Interviewer: The target is a DUF222 domain-containing protein from Actinomycetes, possibly just one domain of it: MTEAIDLALADKTQETPAIEALVGVALTGTDRAFIERCCLKAGSSTSSGAKLLGIAGLCLGHTARRFGRLSPEAIRLARSLAARARLDPSDVSTNAIDGHDDITWILRRARAKWRRGRR

The starting nanobody, numbered sequentially like the target, is: QVQLVESGGGLAQAGGSLRLSCAASGRDVTFFAAAWFRQPPGKEREFVAAGIFSSGNTYYADSVKGRFTISRDNAKNTVYLQMNSLKPEDTAVYYCAAFLFERDSEFRLKAYWGQGTQVTVSS

Predicted structure:
């Protein structure tokens, strides 16, 4: 899975296989931390194209929906990618905005559930 | 409005078969990737099967390998889970999740979940 991301970082013609690999990890992975590492790798690289950066953010949103939580590092990356996408969609595709919206909704819902559960 | 609608659940006997369907509603959407998850009674949701349809790659949980097959029918815009040699431990609510392409002119994916379909396997 991570090999396709490495190829895309070295060769931009490999962006589609990298997107497919990252989506596959987000759908199939049983280990949230591993999924997050793959998304962080793709989403933190200056060699990643706008589509791959956007999909990294989207996949973090899906991960939040699956597991109900994300690490602080993953949340910060998703927020940054969404901000870049809002500023310039040719820098980071707008998929990152959708991903960050999912994260915000999931974390807000989880907080509300905990407050009710403490009553 | 884009929705995923699961169907095909129900009662089966051990050793039997069922086919689950996950249909995407909407003219301007196609499956990029899809997965099936299941939630057994009293347990956490777990991965069952996935397909990345542009590459043709498929993935299965060890517990279902050789018994379950994920596939897609492009004409019907539907993903299937063929479930053979069913066991009582396959009893769960099954959920479809998918990344769908929306709009041809932009590379936009969106993530969707279905509402689930019950599968019950009696011994």
């Amino acid at each position: 899975m991570t090999e396709a991301i490495d190829l895309a970082l070295a060769d931009k013609t490999q962006e589609t296989p990298a997107i497919e690999a990252l989506v596959g990890v987000a759908l199939t992975g049983t280990d949230r931390a591993f999924i997050e590492r793959c998304c962080l790798k793709a989403g933190s690289s200056t060699s990643s194209g706008a589509k791959l950066l956007g999909i990294a953010g989207l996949c973090l949103g899906h991960t939040a929906r699956r597991f109900g939580r994300l690490s602080p590092e993953a949340i910060r990356l998703a927020r940054s990618l969404a901000a870049r996408a809002r500023l310039d969609p040719s820098d980071v595709s707008t998929n990152a905005i959708d991903g960050h919206d999912d994260i915000t909704w999931i974390l807000r819902r989880a907080r509300a559930k905990w407050r009710r559960g403490r009553r | 409005q884009v929705q995923l609608v699961e169907s095909g659940g129900g009662l089966a006997q051990a050793g039997g078969s069922l086919r689950l369907s996950c249909a995407a509603s909407g003219r301007d959407v196609t499956f990029f990737a899809a997965a099936w998850f299941r939630q057994p009674p009293g347990k956490e949701r777990e991965f069952v099967a996935a397909g990345i349809f542009s590459s043709g790659n498929t993935y299965y949980a060890d517990s279902v390998k050789g018994r379950f097959t994920i596939s897609r029918d492009n004409a019907k815009n539907t993903v299937y889970l063929q479930m053979n040699s069913l066991k009582p431990e396959d009893t769960a609510v099954y959920y479809c999740a998918a990344f769908l392409f929306e709009r041809d002119s932009e590379f936009r994916l969106k993530a969707y979940w279905g509402q689930g379909t019950q599968v019950t396997v009696s011994s």

Designer: The structures and the effects of each edit are all inferred by computation rather than measured.

Interviewer: In the model, does Phe99Leu, in the binder's CDR3, tighten or loosen the complex?

Designer: It loosens the modelled complex. Phe99 lies against the target's Val23, Leu27, Leu58, Cys59 and His62, while leucine reaches only Val23. In this design, the smaller side chain seems to leave a largely hydrophobic patch underfilled. The starting design remains the incumbent, meaning the best so far and the base for each new mutant.

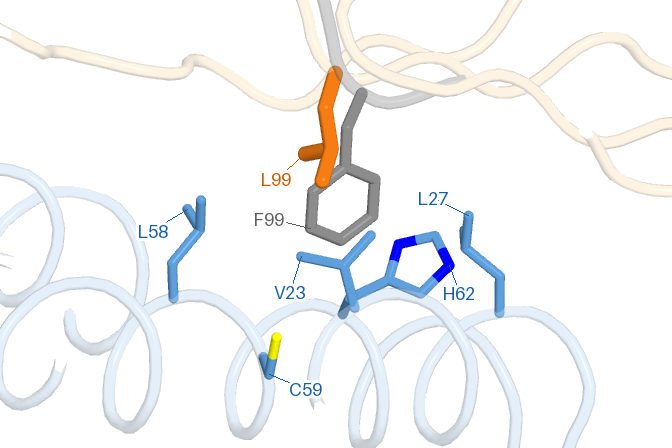
Phe99Leu beside the target's Val23, Leu27, Leu58, Cys59 and His62, with the old side chain gray, the new one orange and target residues blue. Each close-up shows one of several predicted models, with close polar atoms joined by dashes; the description keeps to bonds found in a majority of the models.

Interviewer: Is Tyr59Met/Leu109Trp, in CDR2 and CDR3, likely to gain or lose affinity?

Designer: It is likely to lose a great deal. Met59 touches the target's Thr28 as tyrosine does. Trp109 keeps leucine's contact with the target's Ile55 and its backbone hydrogen bond to Asn95, and adds Ile19. But the binder's Phe107 comes away from Ile19, Lys51 and Ile55. The bulky tryptophan may displace its neighbour, though this mutant cannot separate the two edits.

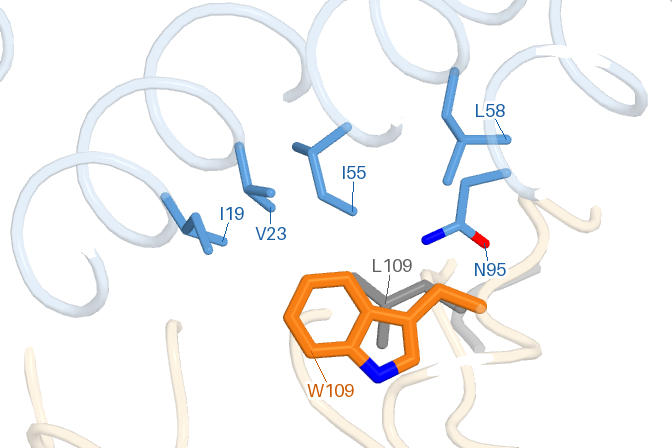
Leu109Trp with the target's Ile19, Val23, Ile55, Leu58 and Asn95.

Interviewer: After Ala111Asp, in CDR3, how well does the nanobody bind?

Designer: Probably better than before. Alanine only grazes the target's His62 and Arg65. Aspartate rests against His62 and hydrogen-bonds to it, and there is a backbone hydrogen bond to Arg65. Elsewhere, the binder's Phe47 gains contact with the target's Leu27, and its Lys110 with Asp98. The new polar contacts apparently outweigh any repulsion from the target's nearby Asp102. This mutant becomes the incumbent.

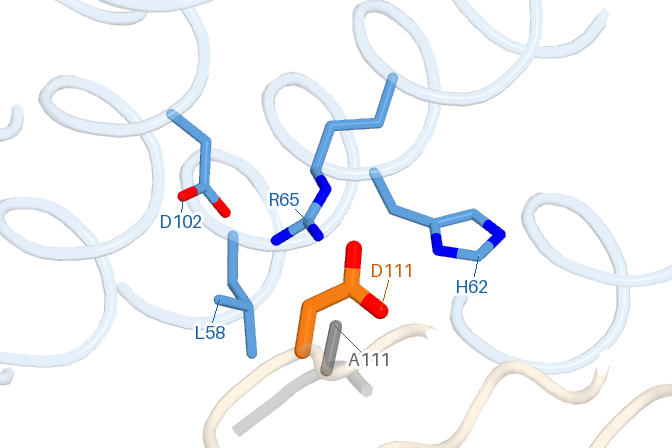
Ala111Asp with the target's Leu58, His62, Arg65 and Asp102.

Interviewer: How does Leu109Phe change affinity?

Designer: It probably lowers it. Phenylalanine touches the target's Leu58, but gives up leucine's contact with Ile55 and the backbone hydrogen bond to Asn95. The binder's Asp111 also loses its backbone bond to Arg65. The ring is hydrophobic enough, but perhaps its shape shifts this stretch of CDR3. Leucine stays.

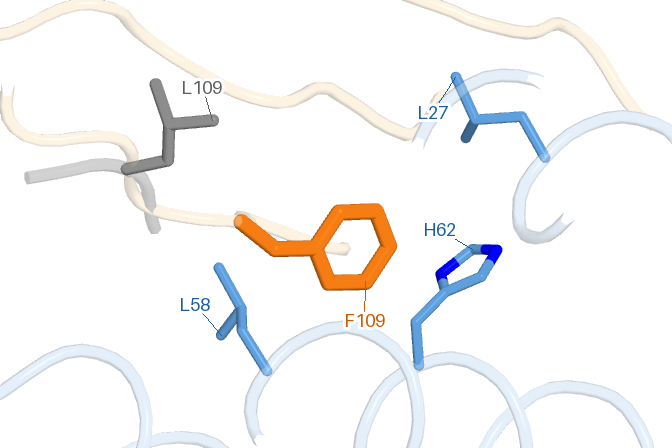
Leu109Phe with the target's Leu27, Leu58 and His62, the old binder laid onto the new pose.

Interviewer: Does Ala35Met/Arg108Pro, in CDR1 and CDR3, tighten or loosen the modelled complex?

Designer: It loosens it greatly in the prediction. Met35 touches the target's Leu27, as alanine already does. Proline has no lasting contact with the target, so arginine's salt bridge to Asp98 is gone. The binder's Phe47 also leaves Leu27, and Asp111 loses its backbone bond to Arg65. The missing charge, proline's constraint on the backbone and crowding by methionine could each contribute.

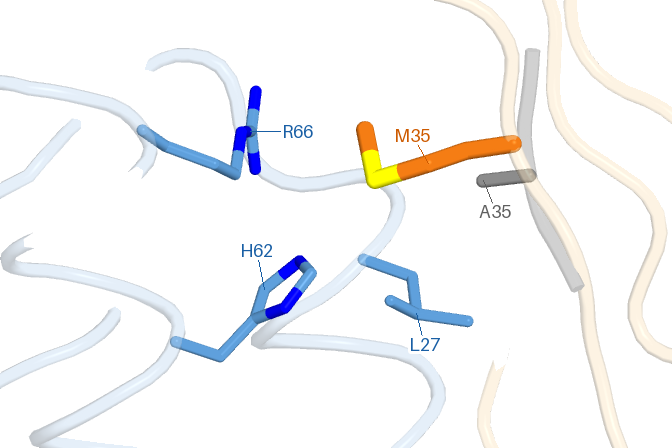
Ala35Met with the target's Leu27, His62 and Arg66.

Interviewer: Is Tyr59Met alone likely to gain or lose affinity?

Designer: Likely to lose it. Either side chain meets the target's Thr28, but with methionine, the binder's Phe47 loses Leu27, Ile52 loses Val23 and Lys110 loses Asp98. The rigid ring may help seat the nanobody in a way a flexible chain cannot. This edit could therefore account for some of the earlier loss alongside Leu109Trp.

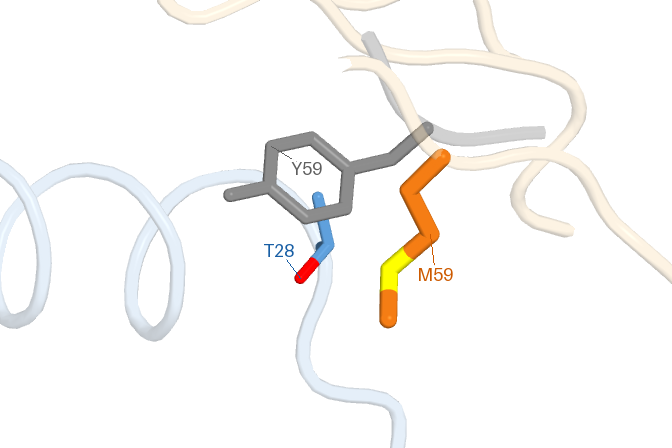
Tyr59Met with the target's Thr28.

Interviewer: After Ser54Leu, in CDR2, how well does it bind?

Designer: Probably less well. Serine hydrogen-bonds to the target's Glu20, whereas leucine can only lean against it. The binder's Phe47 and Lys110 again lose Leu27 and Asp98, respectively. A greasy side chain is plausibly a poor substitute for a hydroxyl beside a carboxylate.

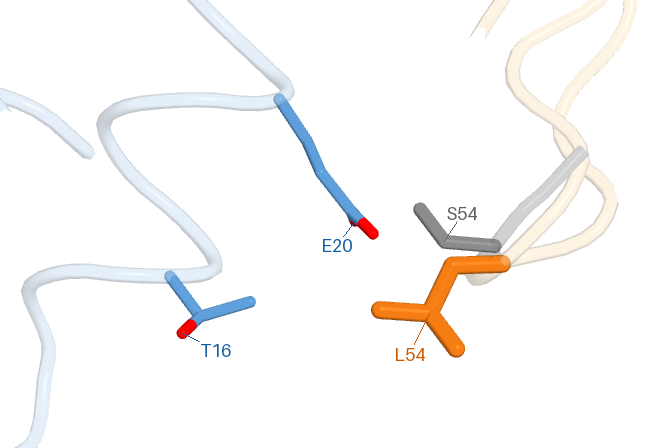
Ser54Leu with the target's Thr16 and Glu20.

Interviewer: How does Ala50Asp, also in CDR2, change affinity?

Designer: It probably lowers it sharply. Alanine just brushes the target's Leu27 and Thr28. With aspartate, the complex has no reliable predicted arrangement, so there are no new contacts to read. My inference is that a charge is costly to bury against that part of the helix, where there may also be little room.

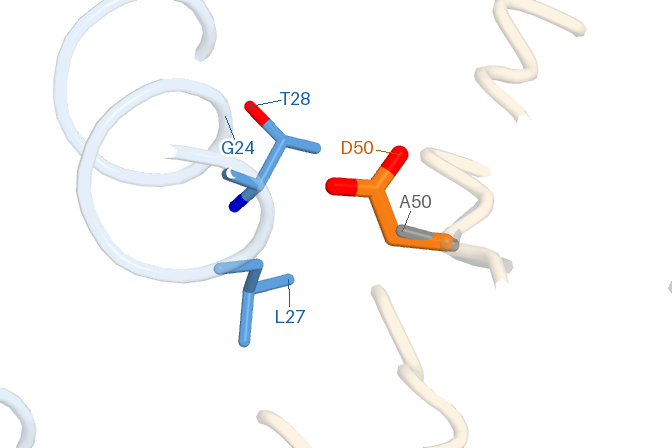
Ala50Asp with the target's Gly24, Leu27 and Thr28, the mutant laid onto the earlier design's pose.

Interviewer: In the model, does Ile52Val/Leu109Gln, in CDR2 and CDR3, tighten or loosen the complex?

Designer: It loosens the modelled complex severely, and the nanobody's placement becomes uncertain. In the incumbent, Ile52 covers the target's Glu20 and Val23, and Leu109 sits against Ile55 with a backbone bond to Asn95. Shortening one hydrophobic side chain and making the other polar may weaken two anchors at once, but their shares are unknown.

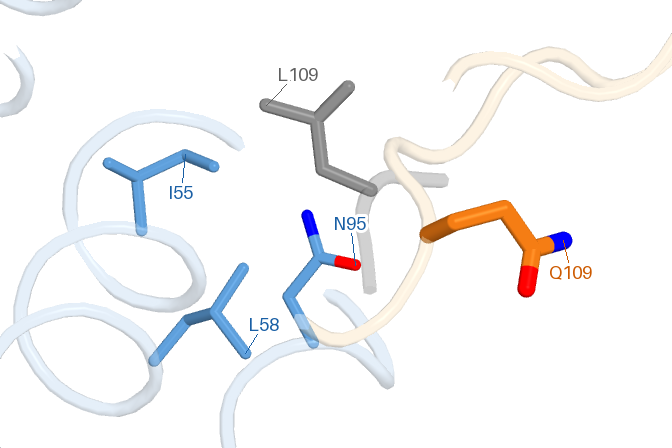
Leu109Gln with the target's Ile55, Leu58 and Asn95.

Interviewer: Is Asp111Asn likely to gain or lose affinity?

Designer: Likely neither; affinity probably holds. Asparagine keeps the packing and hydrogen bond with the target's His62 and the backbone bond to Arg65, while removing the negative charge near Asp102. That suggests shape and hydrogen bonding matter more here than charge. With no predicted gain, the incumbent keeps aspartate.

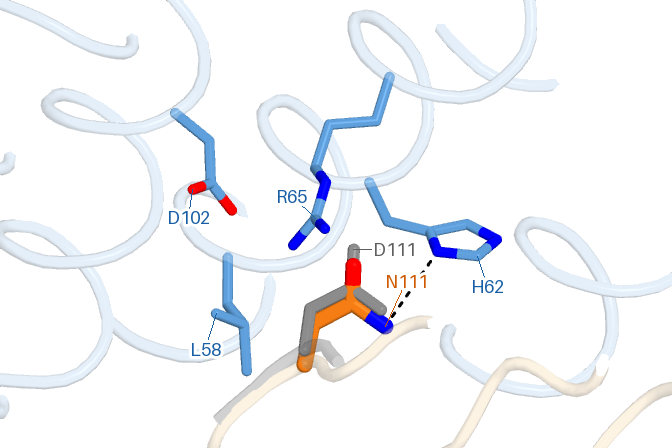
Asp111Asn with the target's Leu58, His62, Arg65 and Asp102.

Interviewer: And after Asp111Ser, how well does it bind?

Designer: Probably less well. Serine makes the same kinds of contact with the target's His62 and Arg65, so those alone don't explain the drop. Farther away, the binder's Phe47 loses Leu27 and Ile52 loses Val23. Perhaps the shorter side chain reaches its partner only with a shift that aspartate and asparagine avoid.

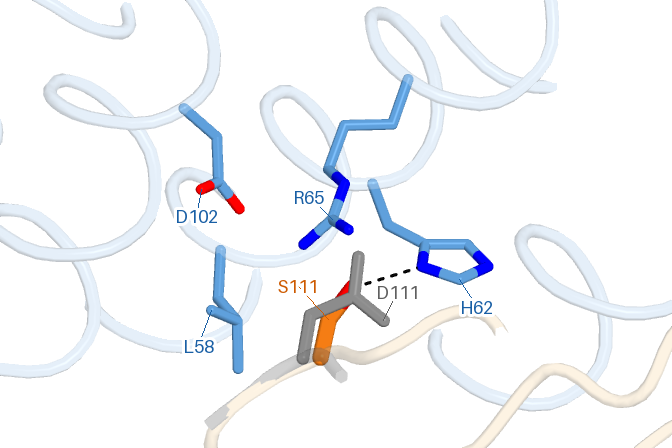
Asp111Ser with the target's Leu58, His62, Arg65 and Asp102.

Interviewer: How does Phe99Leu/Arg108Lys, both in CDR3, change affinity?

Designer: It probably raises it. Leu99 again touches only the target's Val23, giving up Leu27, Leu58 and His62. Lys108 keeps arginine's salt bridge to Asp98 and adds hydrogen bonds to both the side chain and backbone of Thr94. The binder's Leu109 gains Leu58, while Lys110 loses Asp98.

Interviewer: How does that square with Phe99Leu on its own?

Designer: That predicted loss comes from a design without Asp111, and lysine is never tried alone, so the credit belongs to the pair. Possibly the smaller residue at 99 lets Leu109 settle against Leu58 while lysine secures the loop. Both edits join Ala111Asp in the new incumbent.

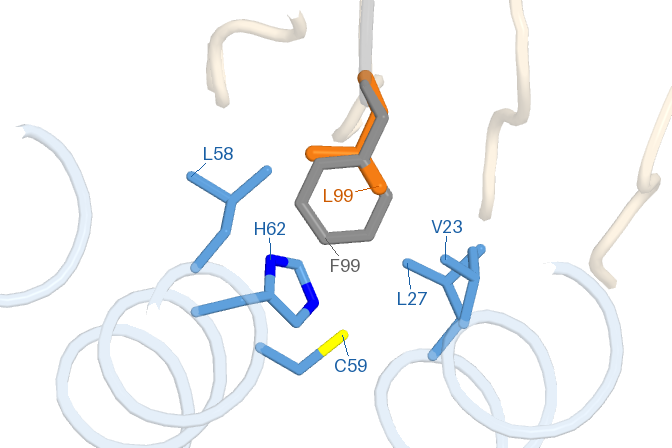
Phe99Leu with the target's Val23, Leu27, Leu58, Cys59 and His62.

Interviewer: Does Ser54Thr/Asp111Ser tighten or loosen the modelled complex?

Designer: The prediction is much looser. Threonine preserves serine's hydrogen bond to the target's Glu20. Ser111 still hydrogen-bonds to His62, but no longer packs against it or makes the backbone bond to Arg65. That fits the earlier predicted loss with serine at 111, although threonine's extra methyl group may have a cost too.

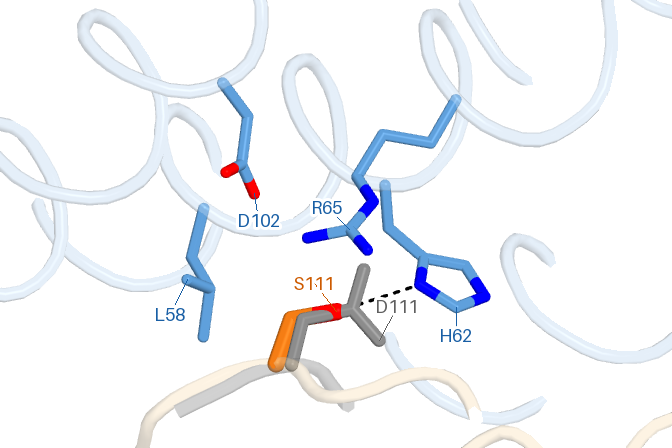
Asp111Ser with the target's Leu58, His62, Arg65 and Asp102.

Interviewer: Is Ile52Leu/Leu109Tyr likely to gain or lose affinity?

Designer: Likely to lose it heavily. Leu52 stays on the target's Glu20 but trades Val23 for Gly24. Tyr109 keeps Ile55 and the backbone bond to Asn95, but loses Leu58. The binder's Phe32 gains Ile19 and Glu20, and its Ser55 gains a backbone bond to Glu20. Against that, three hydrogen bonds disappear: the binder's Ser54 to Glu20, Lys108 to the Thr94 backbone, and Asp111's backbone bond to Arg65. Both loops seem to shift, and neither edit can be singled out.

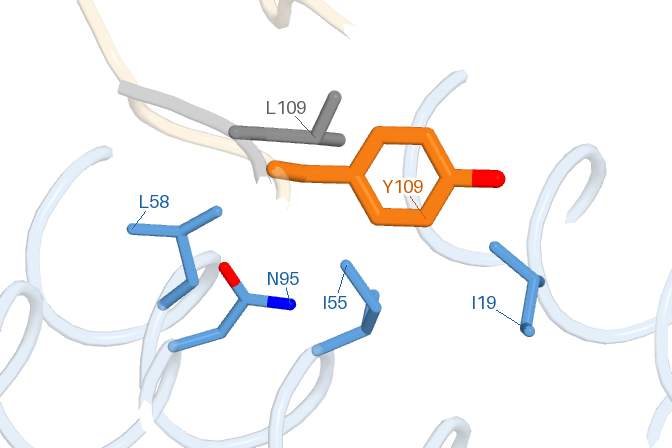
Leu109Tyr with the target's Ile19, Ile55, Leu58 and Asn95.

Interviewer: After Ile52Arg/Ser54Glu, how well does it bind?

Designer: Probably far less well, with no dependable modelled complex to inspect. Arginine replaces isoleucine's hydrophobic contact with the target's Val23 and Glu20, and glutamate puts a negative charge where serine hydrogen-bonds to Glu20. Arginine could in principle pair with Glu20, but its bulk, repulsion from the new glutamate, or both may prevent a fit.

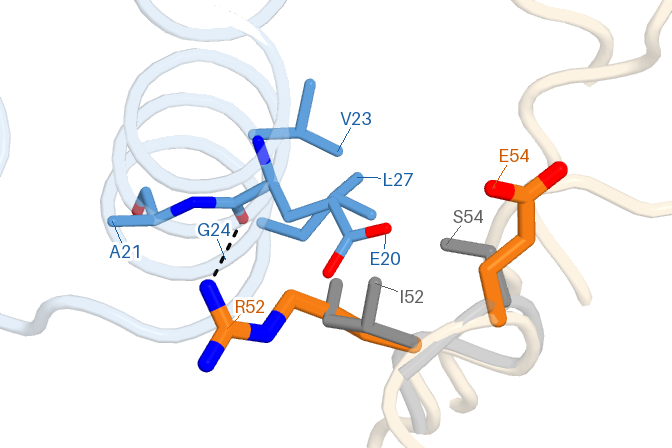
Ile52Arg/Ser54Glu with the target's Glu20, Ala21, Val23, Gly24 and Leu27.

Interviewer: Which design is best overall?

Designer: The one carrying Phe99Leu/Arg108Lys/Ala111Asp. It is predicted to bind far better than the start, and its interface is modelled with confidence. Its sequence is: QVQLVESGGGLAQAGGSLRLSCAASGRDVTFFAAAWFRQPPGKEREFVAAGIFSSGNTYYADSVKGRFTISRDNAKNTVYLQMNSLKPEDTAVYYCAALLFERDSEFKLKDYWGQGTQVTVSS

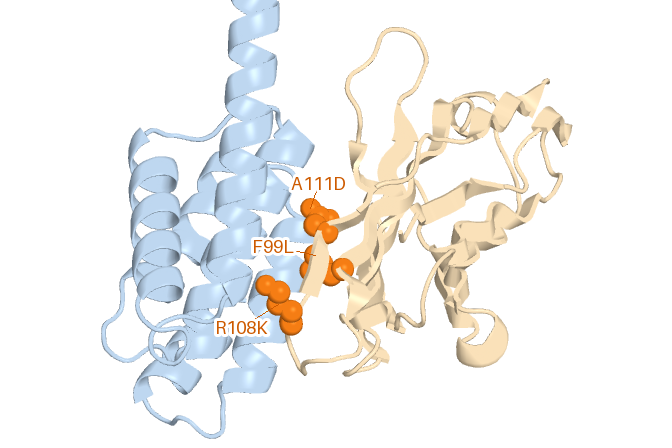
The whole final complex, with the target pale blue, the binder pale orange and the side chains that differ from the start as orange spheres.

Interviewer: What does this target want from a binder?

Designer: The predictions favor close hydrophobic cover of its helices, with polar contacts alongside. The binder's Phe32, Ile52 and Leu99 cover the target's Val23, while Ala35, Phe47 and Ala50 meet Leu27, and Phe47 and Tyr59 meet Thr28. Ser54 supplies a small hydrogen-bonding partner for Glu20. From the framework, Phe37, Arg45 and Trp113 engage the stretch from the target's His62 to Arg66.

In CDR3, Phe107 lies against the target's Ile19 and Lys51, Leu109 lies against Ile55 and Leu58, and both make backbone bonds to Asn95. The predictions favor a positive residue at 108 facing Asp98 and Thr94, best as lysine together with Leu99, and aspartate or asparagine at 111 for His62 and Arg65.

They argue against aspartate at 50, leucine at 54, methionine at 59, phenylalanine at 109, and alanine or serine at 111. Other replacements of Leu109, any tried at Ile52, methionine at 35, proline at 108, and threonine or glutamate at 54 also look unpromising, though that evidence comes only from paired edits.